# Shaping a nanobody against a Methylobacterium DUF6894 protein

The target is a DUF6894 domain-containing protein from an unclassified Methylobacterium: MRFHFDLTDGRTTMSDVKGAEAADLGQAIDQAELVIEELRGAGELLDVDGPWDLLIRDAEGRVLHRMPVVRTD

The starting binder is a 122-residue nanobody: QVQLQESGGGLVQAGDSLRLSCTTSGSISGINGYGWFRQAPGEEREFGASINRRDYVVYADSVKGRFTISRDNAKNTVYLQMNSLKAEDTAVYYCAAGADSSRSEKGSADYWGQGTQVTVSS

Backbone model:
């Protein structure tokens, strides 16, 4: 199944166009943690903006899960 | 250093489509984000769209649903597909690149192109 891992601070949404394959939502949640760390390493989650949430969407755009992105910098 | 070269601008009619290209060269290993900004005469430069290394995208509300940003890593090129163009889209369009996605209202990109003119007549 393909899941998309969007990030939002309530005003701006960074949209995951490609998404990633996972067998189910549980595996997608595990992948979401890796996505967060990858974006941190790229400098995309700097503390300039407010708190971020990660949204896991299915291929039809339905939000299946929401998780806070904890700031570590 | 990084060099950015825009192309694809021109004169079109309202409702037309146009695709801008931005070719990157130089020491690109430190670049994590690309963006398109635009500046109409007498206006401040405004954010249009951005894309990062993971192909995450952000759009300004004024262009969302009409413009699409994309990348082709094999060609070191970033594209802006502009559909349903309106007279208010008339501007000089700038390609930008930097260590982050250039998604901020500050326009904090490290490198900028020279710009390409897009003119939309009614």
């Amino acid at each position: 199944m393909r899941f998309h891992f969007d990030l939002t601070d309530g005003r701006t949404t960074m949209s995951d166009v490609k998404g990633a394959e996972a067998a189910d939502l549980g595996q997608a949640i595990d992948q979401a943690e890796l996505v967060i760390e990858e974006l941190r390493g790229a400098g995309e989650l700097l503390d300039v903006d407010g708190p971020w949430d990660l949204l896991i969407r299915d291929a039809e755009g339905r939000v299946l899960h929401r998780m806070p992105v904890v700031r570590t910098d | 250093q990084v060099q950015l070269q825009e192309s694809g601008g021109g004169l079109v009619q309202a409702g037309d489509s146009l695709r801008l290209s931005c070719t990157t060269s130089g020491s690109i290993s430190g670049i994590n984000g690309y963006g398109w900004f635009r500046q109409a005469p007498g206006e401040e430069r405004e954010f249009g769209a951005s894309i990062n290394r993971r192909d995450y995208v952000v759009y300004a509300d004024s262009v969302k649903g009409r413009f699409t940003i994309s990348r082709d890593n094999a060609k070191n090129t970033v594209y802006l597909q502009m559909n349903s163009l309106k007279a208010e889209d008339t501007a000089v369009y700038y390609c930008a690149a930097g260590a982050d996605s250039s998604r901020s209202e500050k326009g904090s990109a490290d490198y900028w192109g020279q710009g390409t003119q897009v003119t939309v007549s009614s």

The target site spans strands carrying Phe5, Met14, Asp16 and Lys18, a helix carrying Glu38 and Leu39, and an acidic stretch around Glu44 and Asp49. Numbering is sequential along each chain, with no antibody scheme, and substitutions are always in the binder. All structures and binding changes here come from computation, not measurement.

## 1. N32Y+Y56T+V57I

Problem: Binder Asn32 hydrogen-bonds to the backbone of target Ala42, Tyr56 to that of target Phe5, and Val57 pairs backbones with target Ser15. Is N32Y+Y56T+V57I a good idea or a bad one?

Solution: A bad one; predicted binding drops sharply. No reliable pose emerges, but threonine may be too short to replace the tyrosine.

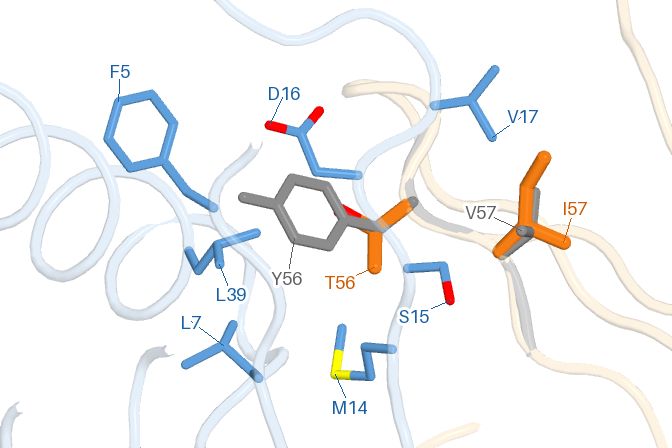
Y56T and V57I are overlaid on the parent's pose near target Phe5, Met14 and Val17, with old side chains gray, new ones orange and target residues blue. These views use one predicted model apiece and draw its polar contacts as dashes; only those that persist from model to model count as bonds in the text.

## 2. Y56I+D100I

Problem: Binder Tyr56 nestles against target Phe5, Met14 and Leu39, while Asp100 grazes target Gly43. Is Y56I+D100I beneficial, detrimental or neutral?

Solution: Strongly detrimental in the prediction, with the complex unresolved. Isoleucine is hydrophobic, but that may not make up for losing a ring and a hydroxyl.

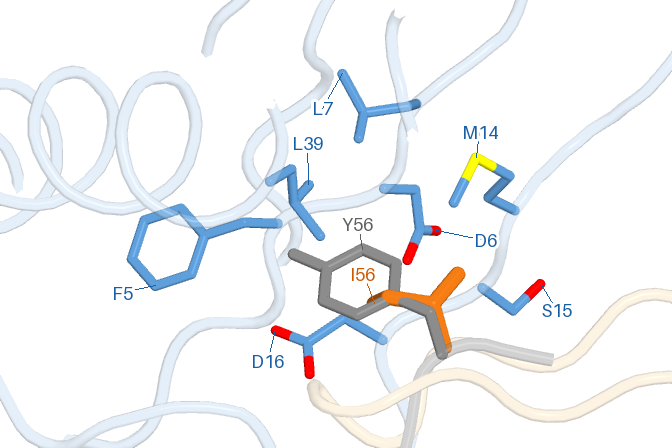
Y56I is overlaid on the parent's pose near target Phe5 and Leu39.

## 3. R54G+Y56E

Problem: Binder Arg54 forms salt bridges with target Asp16 and Glu38, and Tyr56 also touches target Asp16. Is R54G+Y56E favourable or unfavourable?

Solution: Very unfavourable, as modelled. The pose is uncertain, though removing a positive charge and adding a negative one probably suits these acidic neighbours poorly.

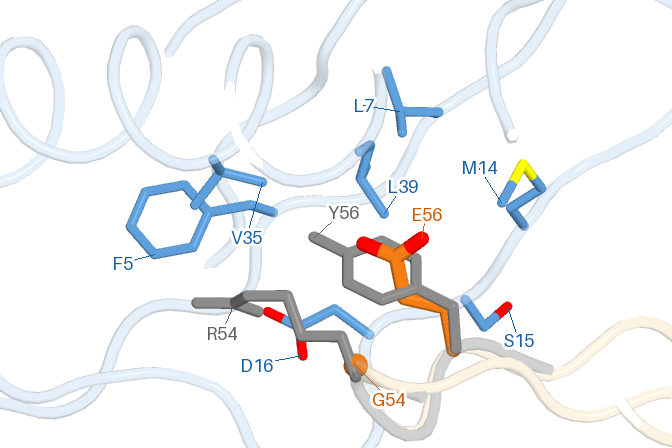
R54G and Y56E are overlaid on the parent's pose near target Asp16 and Leu39.

## 4. D55W+R103W

Problem: Binder Asp55 forms a salt bridge with target Lys18, while Arg103 touches target Met14 and bonds to the Glu44 backbone. Is D55W+R103W a good idea?

Solution: No; expected affinity falls steeply, and no dependable pose results. Two bulky rings replace charged groups, so lost polar contacts and crowding are both plausible causes.

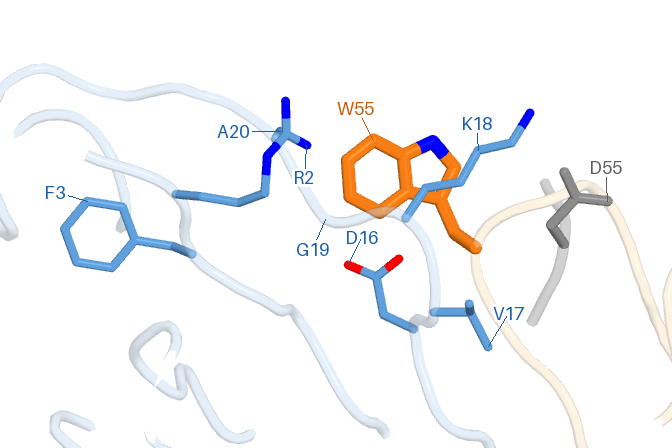
D55W is overlaid on the parent's pose near target Lys18.

## 5. N32Y+D55T

Problem: Binder Asn32 bonds to the backbone of target Ala42, and Asp55 pairs with target Lys18. Which label fits N32Y+D55T: beneficial, detrimental or neutral?

Solution: Detrimental, by a wide predicted margin. The binder's placement is unclear, but threonine cannot keep the salt bridge, and tyrosine may be too large.

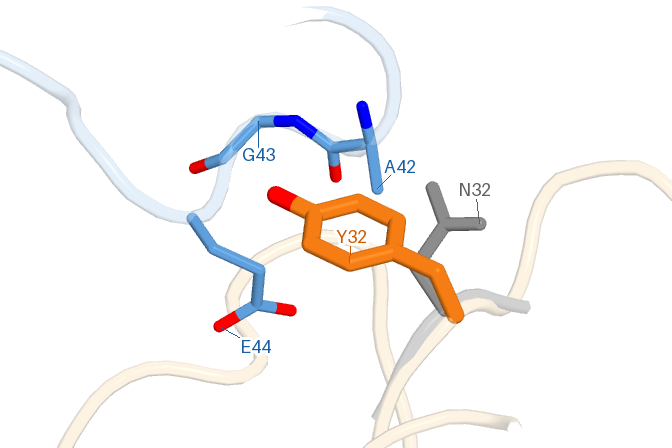
N32Y is overlaid on the parent's pose near target Ala42 and Glu44.

## 6. V57N+R103V

Problem: Binder Val57 rests on target Val17, and Arg103 reaches target Met14 and Glu44. Is V57N+R103V favourable or unfavourable?

Solution: Heavily unfavourable in the model, with no trustworthy pose. Asparagine puts a polar group at a hydrophobic contact, and valine probably lacks arginine's reach.

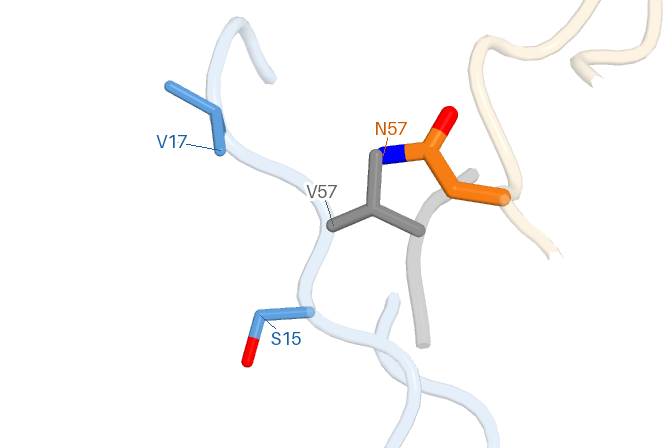
V57N appears with target Ser15 and Val17.

## 7. V58H+D100F+S101G

Problem: Binder Val58 lies against target Thr12 and Met14, Asp100 brushes target Gly43, and Ser101 hydrogen-bonds to target Glu44. Is V58H+D100F+S101G a good move or a bad one?

Solution: A bad one; computed binding is far weaker. Without a settled pose, the effects of added bulk and the lost serine hydroxyl remain guesses.

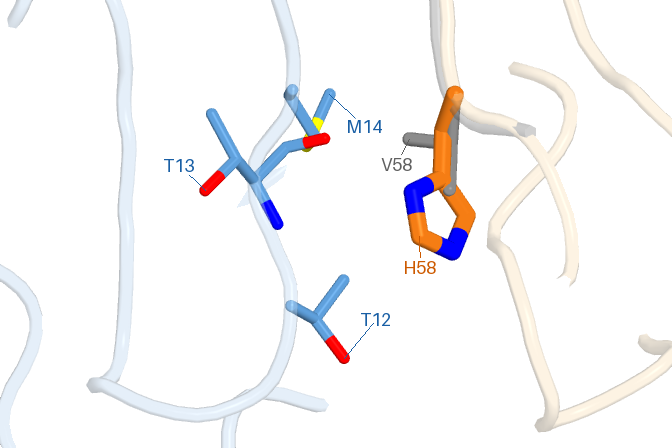
V58H appears with target Thr12, Thr13 and Met14.

## 8. R54L+D55A+V57I

Problem: Binder Arg54 and Asp55 make salt bridges across target Asp16, Glu38 and Lys18, while Val57 touches target Val17. Does R54L+D55A+V57I help, hurt or change nothing?

Solution: It is predicted to hurt badly, leaving the pose in doubt. Hydrophobic side chains apparently cannot compensate for the lost charge pairs.

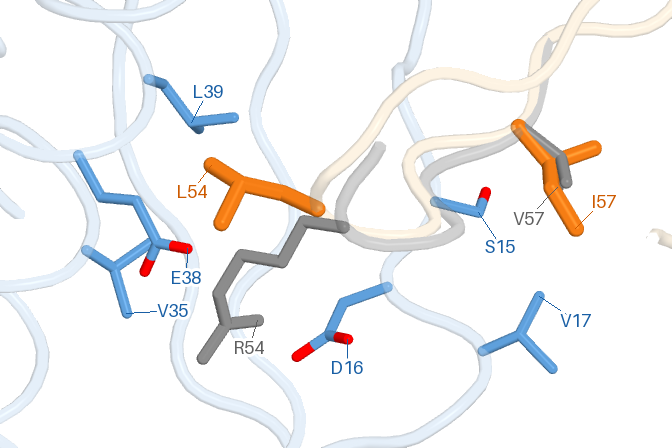
R54L and V57I are overlaid on the parent's pose near target Val17 and Glu38.

## 9. D100G+S104R

Problem: In the binder's CDR3 loop, Asp100 only skims target Gly43, and Ser104 has no lasting contact. Is D100G+S104R favourable or unfavourable?

Solution: Favourable in the prediction, and this candidate becomes the parent. Binder Gly100 grazes target Ala42 and Glu44, Arg104 leans on target Thr12, and the Ser102 backbone gains a hydrogen bond to target Glu44. A more positive loop plausibly suits this acidic patch, though neither substitution can be credited alone.

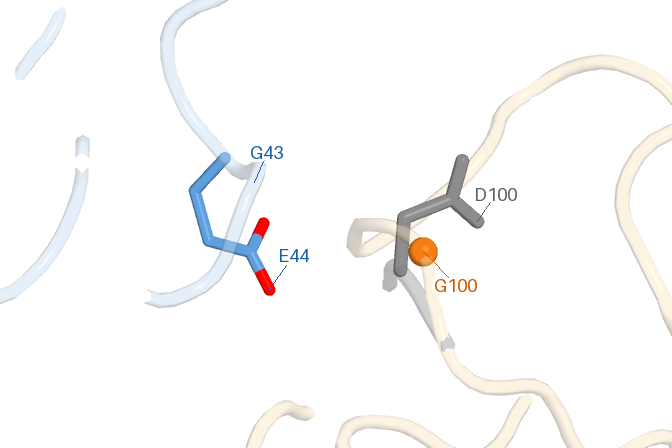
D100G appears with target Gly43 and Glu44.

## 10. S101N+R103S

Problem: In the new parent, Ser101 lightly touches target Gly43 and Glu44, and Arg103 forms a salt bridge with target Asp49. Is S101N+R103S a good idea or a bad one?

Solution: A good one; predicted affinity rises, and both substitutions carry forward. Binder Ser103 makes no stable contact, but Asn101 hydrogen-bonds to target Asp49. Target Glu44 loses its bond to binder Ser102 while gaining one from Asn32 and a salt bridge from Arg104. The new contacts seem to outweigh the losses.

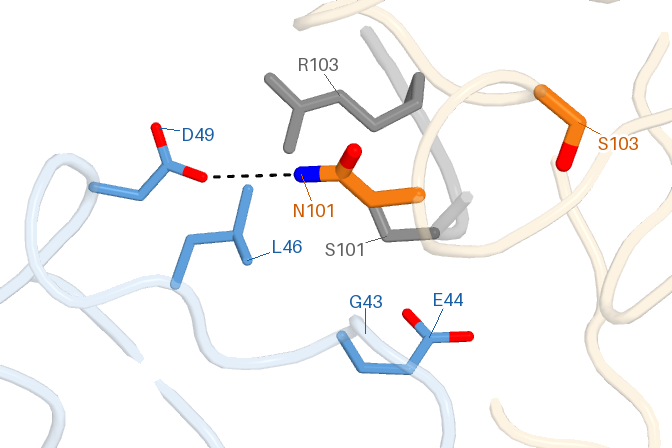
S101N and R103S appear with target Glu44 and Asp49.

## 11. G33A+N101S+E105W

Problem: Binder Asn101 bonds to target Asp49, while the binder's Gly33 and Glu105 make no consistent contact. Is G33A+N101S+E105W beneficial, detrimental or neutral?

Solution: Beneficial, as modelled, making this the parent. Binder Ser101 and Ser102 hydrogen-bond to target Glu44, and Arg104 leaves that residue for target Asp9 and Asp49. Binder Ala33 and Trp105 have no steady partners, so contacts do not explain any part they play. Shedding another negative charge may help.

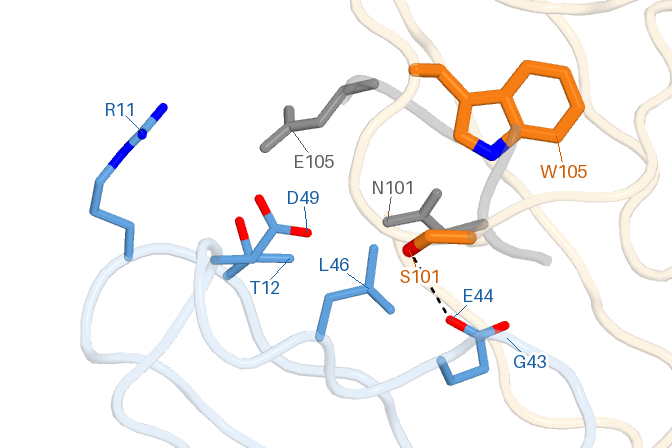
N101S and E105W appear with target Thr12, Glu44 and Asp49.

## 12. V58N+K106L

Problem: Binder Val58 sits against target Thr12 and Met14, while binder Lys106 has no regular target contact. Is V58N+K106L favourable or unfavourable?

Solution: Very unfavourable by prediction, with no convincing pose. Polar asparagine may suit target Met14 poorly, though the lost positive charge could also matter.

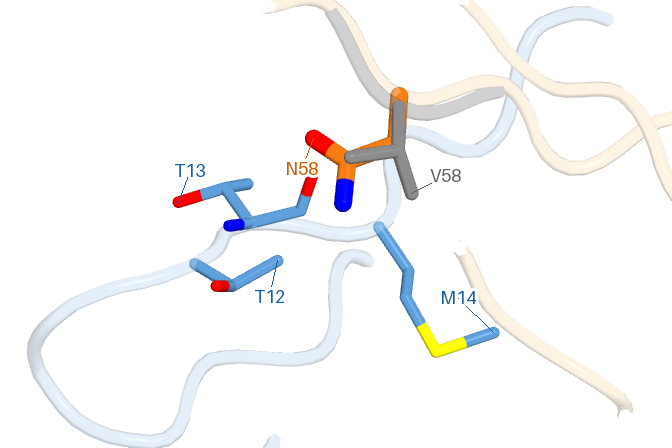
V58N is overlaid on the parent's pose near target Thr12 and Met14.

## 13. Y56I+S101R

Problem: Binder Tyr56 now touches target Leu7 as well as its earlier partners, and Ser101 bonds to target Glu44. Is Y56I+S101R a good idea?

Solution: No; computed binding plunges and the pose is unreliable. Both Y56I candidates fare poorly, which points to the missing tyrosine, although arginine might also crowd the loop.

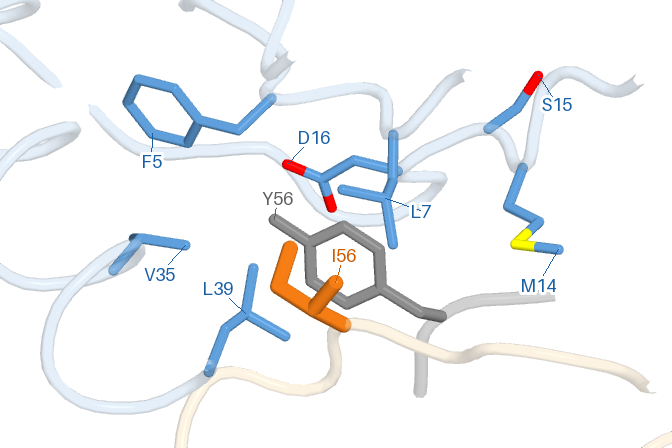
Y56I appears with target Phe5, Leu7 and Leu39.

## 14. Y56E+V57Y

Problem: Binder Tyr56 lies among target Phe5, Leu7, Met14 and Leu39, and Val57 against target Ser15 and Val17. Is Y56E+V57Y helpful, harmful or neutral?

Solution: Severely harmful in the model, which finds no clear placement. Putting a carboxylate among hydrophobic residues is probably costly, and a tyrosine next door does not rescue it.

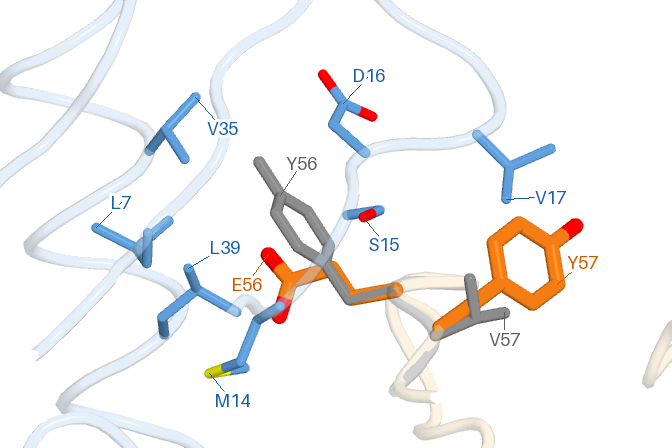
Y56E and V57Y are overlaid on the parent's pose near target Met14 and Val17.

## 15. R54H+D55S

Problem: Binder Arg54 pairs with target Glu38 and touches Leu39, while binder Asp55 pairs with target Lys18. Is R54H+D55S favourable or unfavourable?

Solution: Unfavourable, with a large predicted loss and an uncertain pose. Both replacements are polar but essentially uncharged, suggesting that polarity alone cannot replace this pair of salt bridges.

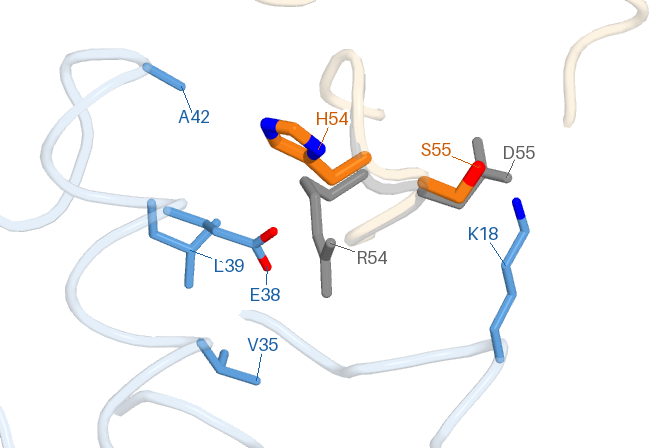
R54H and D55S are overlaid on the parent's pose near target Lys18 and Glu38.

## 16. Y56M+V58H

Problem: Binder Tyr56 bonds to the backbone of target Phe5, and Val58 contacts target Thr12 and Met14. Is Y56M+V58H a good move or a bad one?

Solution: A bad one; expected binding falls a long way. Binder Met56 still touches target Met14 and Leu39 but loses Phe5 and Leu7. Binder His58 keeps valine's contacts and bonds to the backbone of target Thr13, while Arg104 loses its salt bridge to target Asp49. Despite other gains, the losses appear to dominate.

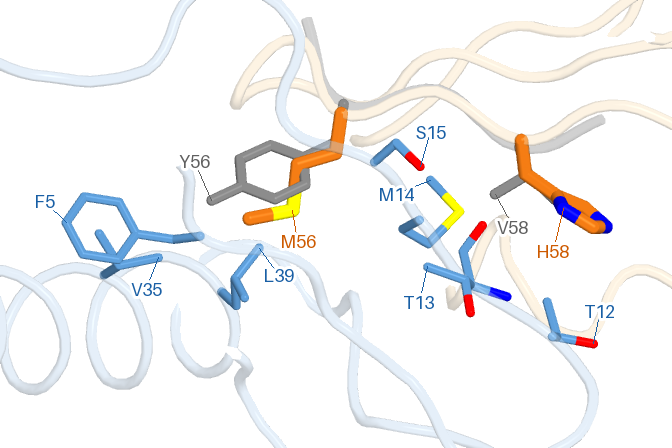
Y56M and V58H appear with target Phe5, Thr13 and Met14.

## 17. D55N+Y56F+S102V

Problem: Binder Asp55, Tyr56 and Ser102 make polar contacts with target Lys18, Phe5 and Glu44, respectively. Is D55N+Y56F+S102V beneficial, detrimental or neutral?

Solution: Highly detrimental, as computed, with no credible pose. The shapes change little, so the loss of a charge and two hydroxyls is the likely cause.

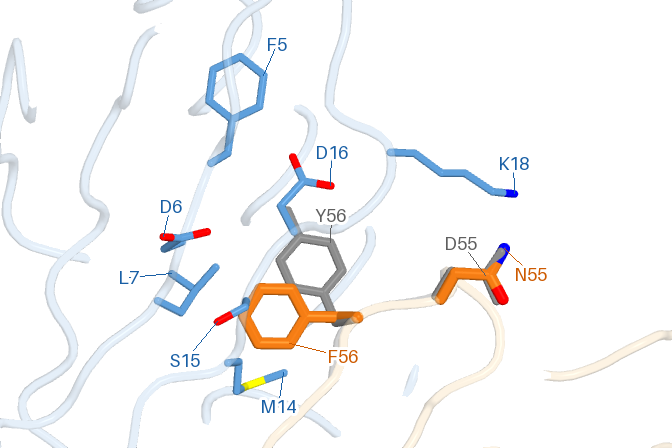
D55N and Y56F are overlaid on the parent's pose near target Phe5 and Lys18.

## 18. N32K+Y56N

Problem: Binder Asn32 hydrogen-bonds to target Glu44, and Tyr56 spans target Phe5, Met14 and Leu39. Is N32K+Y56N favourable or unfavourable?

Solution: Deeply unfavourable in the prediction, and the pose is unresolved. Lysine might complement target Glu44, but asparagine probably cannot fill the space tyrosine leaves.

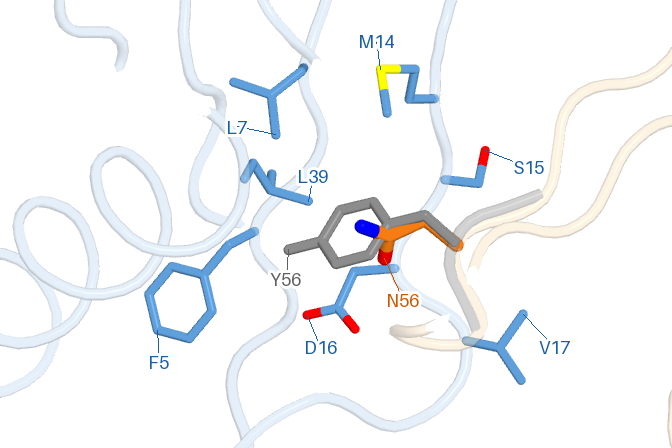
Y56N is overlaid on the parent's pose near target Phe5 and Leu39.

## What this target wants

The best design is candidate 11, which carries G33A+D100G+R103S+S104R+E105W and is predicted to bind far better than the start, with a confidently modelled interface: QVQLQESGGGLVQAGDSLRLSCTTSGSISGINAYGWFRQAPGEEREFGASINRRDYVVYADSVKGRFTISRDNAKNTVYLQMNSLKAEDTAVYYCAAGAGSSSRWKGSADYWGQGTQVTVSS

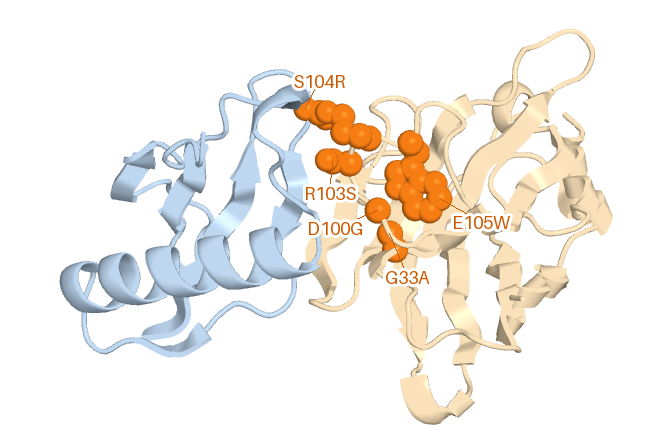
The whole final complex shows the target in pale blue and the binder in pale orange, with side chains that differ from the start as orange spheres.

The predictions favour keeping the binder's CDR2 loop intact. Tyr56 supplies a ring for the target's hydrophobic patch and a hydrogen bond to its Phe5 backbone. Positive Arg54 and negative Asp55 match target Glu38 and Lys18, while compact Val57 and Val58 lie along the target strand. Every candidate that alters this stretch fares far worse, although none tests a substitution alone.

The predicted gains centre on CDR3. They favour small polar side chains around target Glu44, supplied by binder Ser101 and Ser102 with help from Asn32 and Asn52. They also favour a loop with fewer acidic residues and an arginine at 104, which reaches target Asp9, Asp49 and Trp52. The changes to avoid, on this computed evidence, are replacing binder Tyr56, neutralising the CDR2 salt bridges, and making the two valines polar or bulky.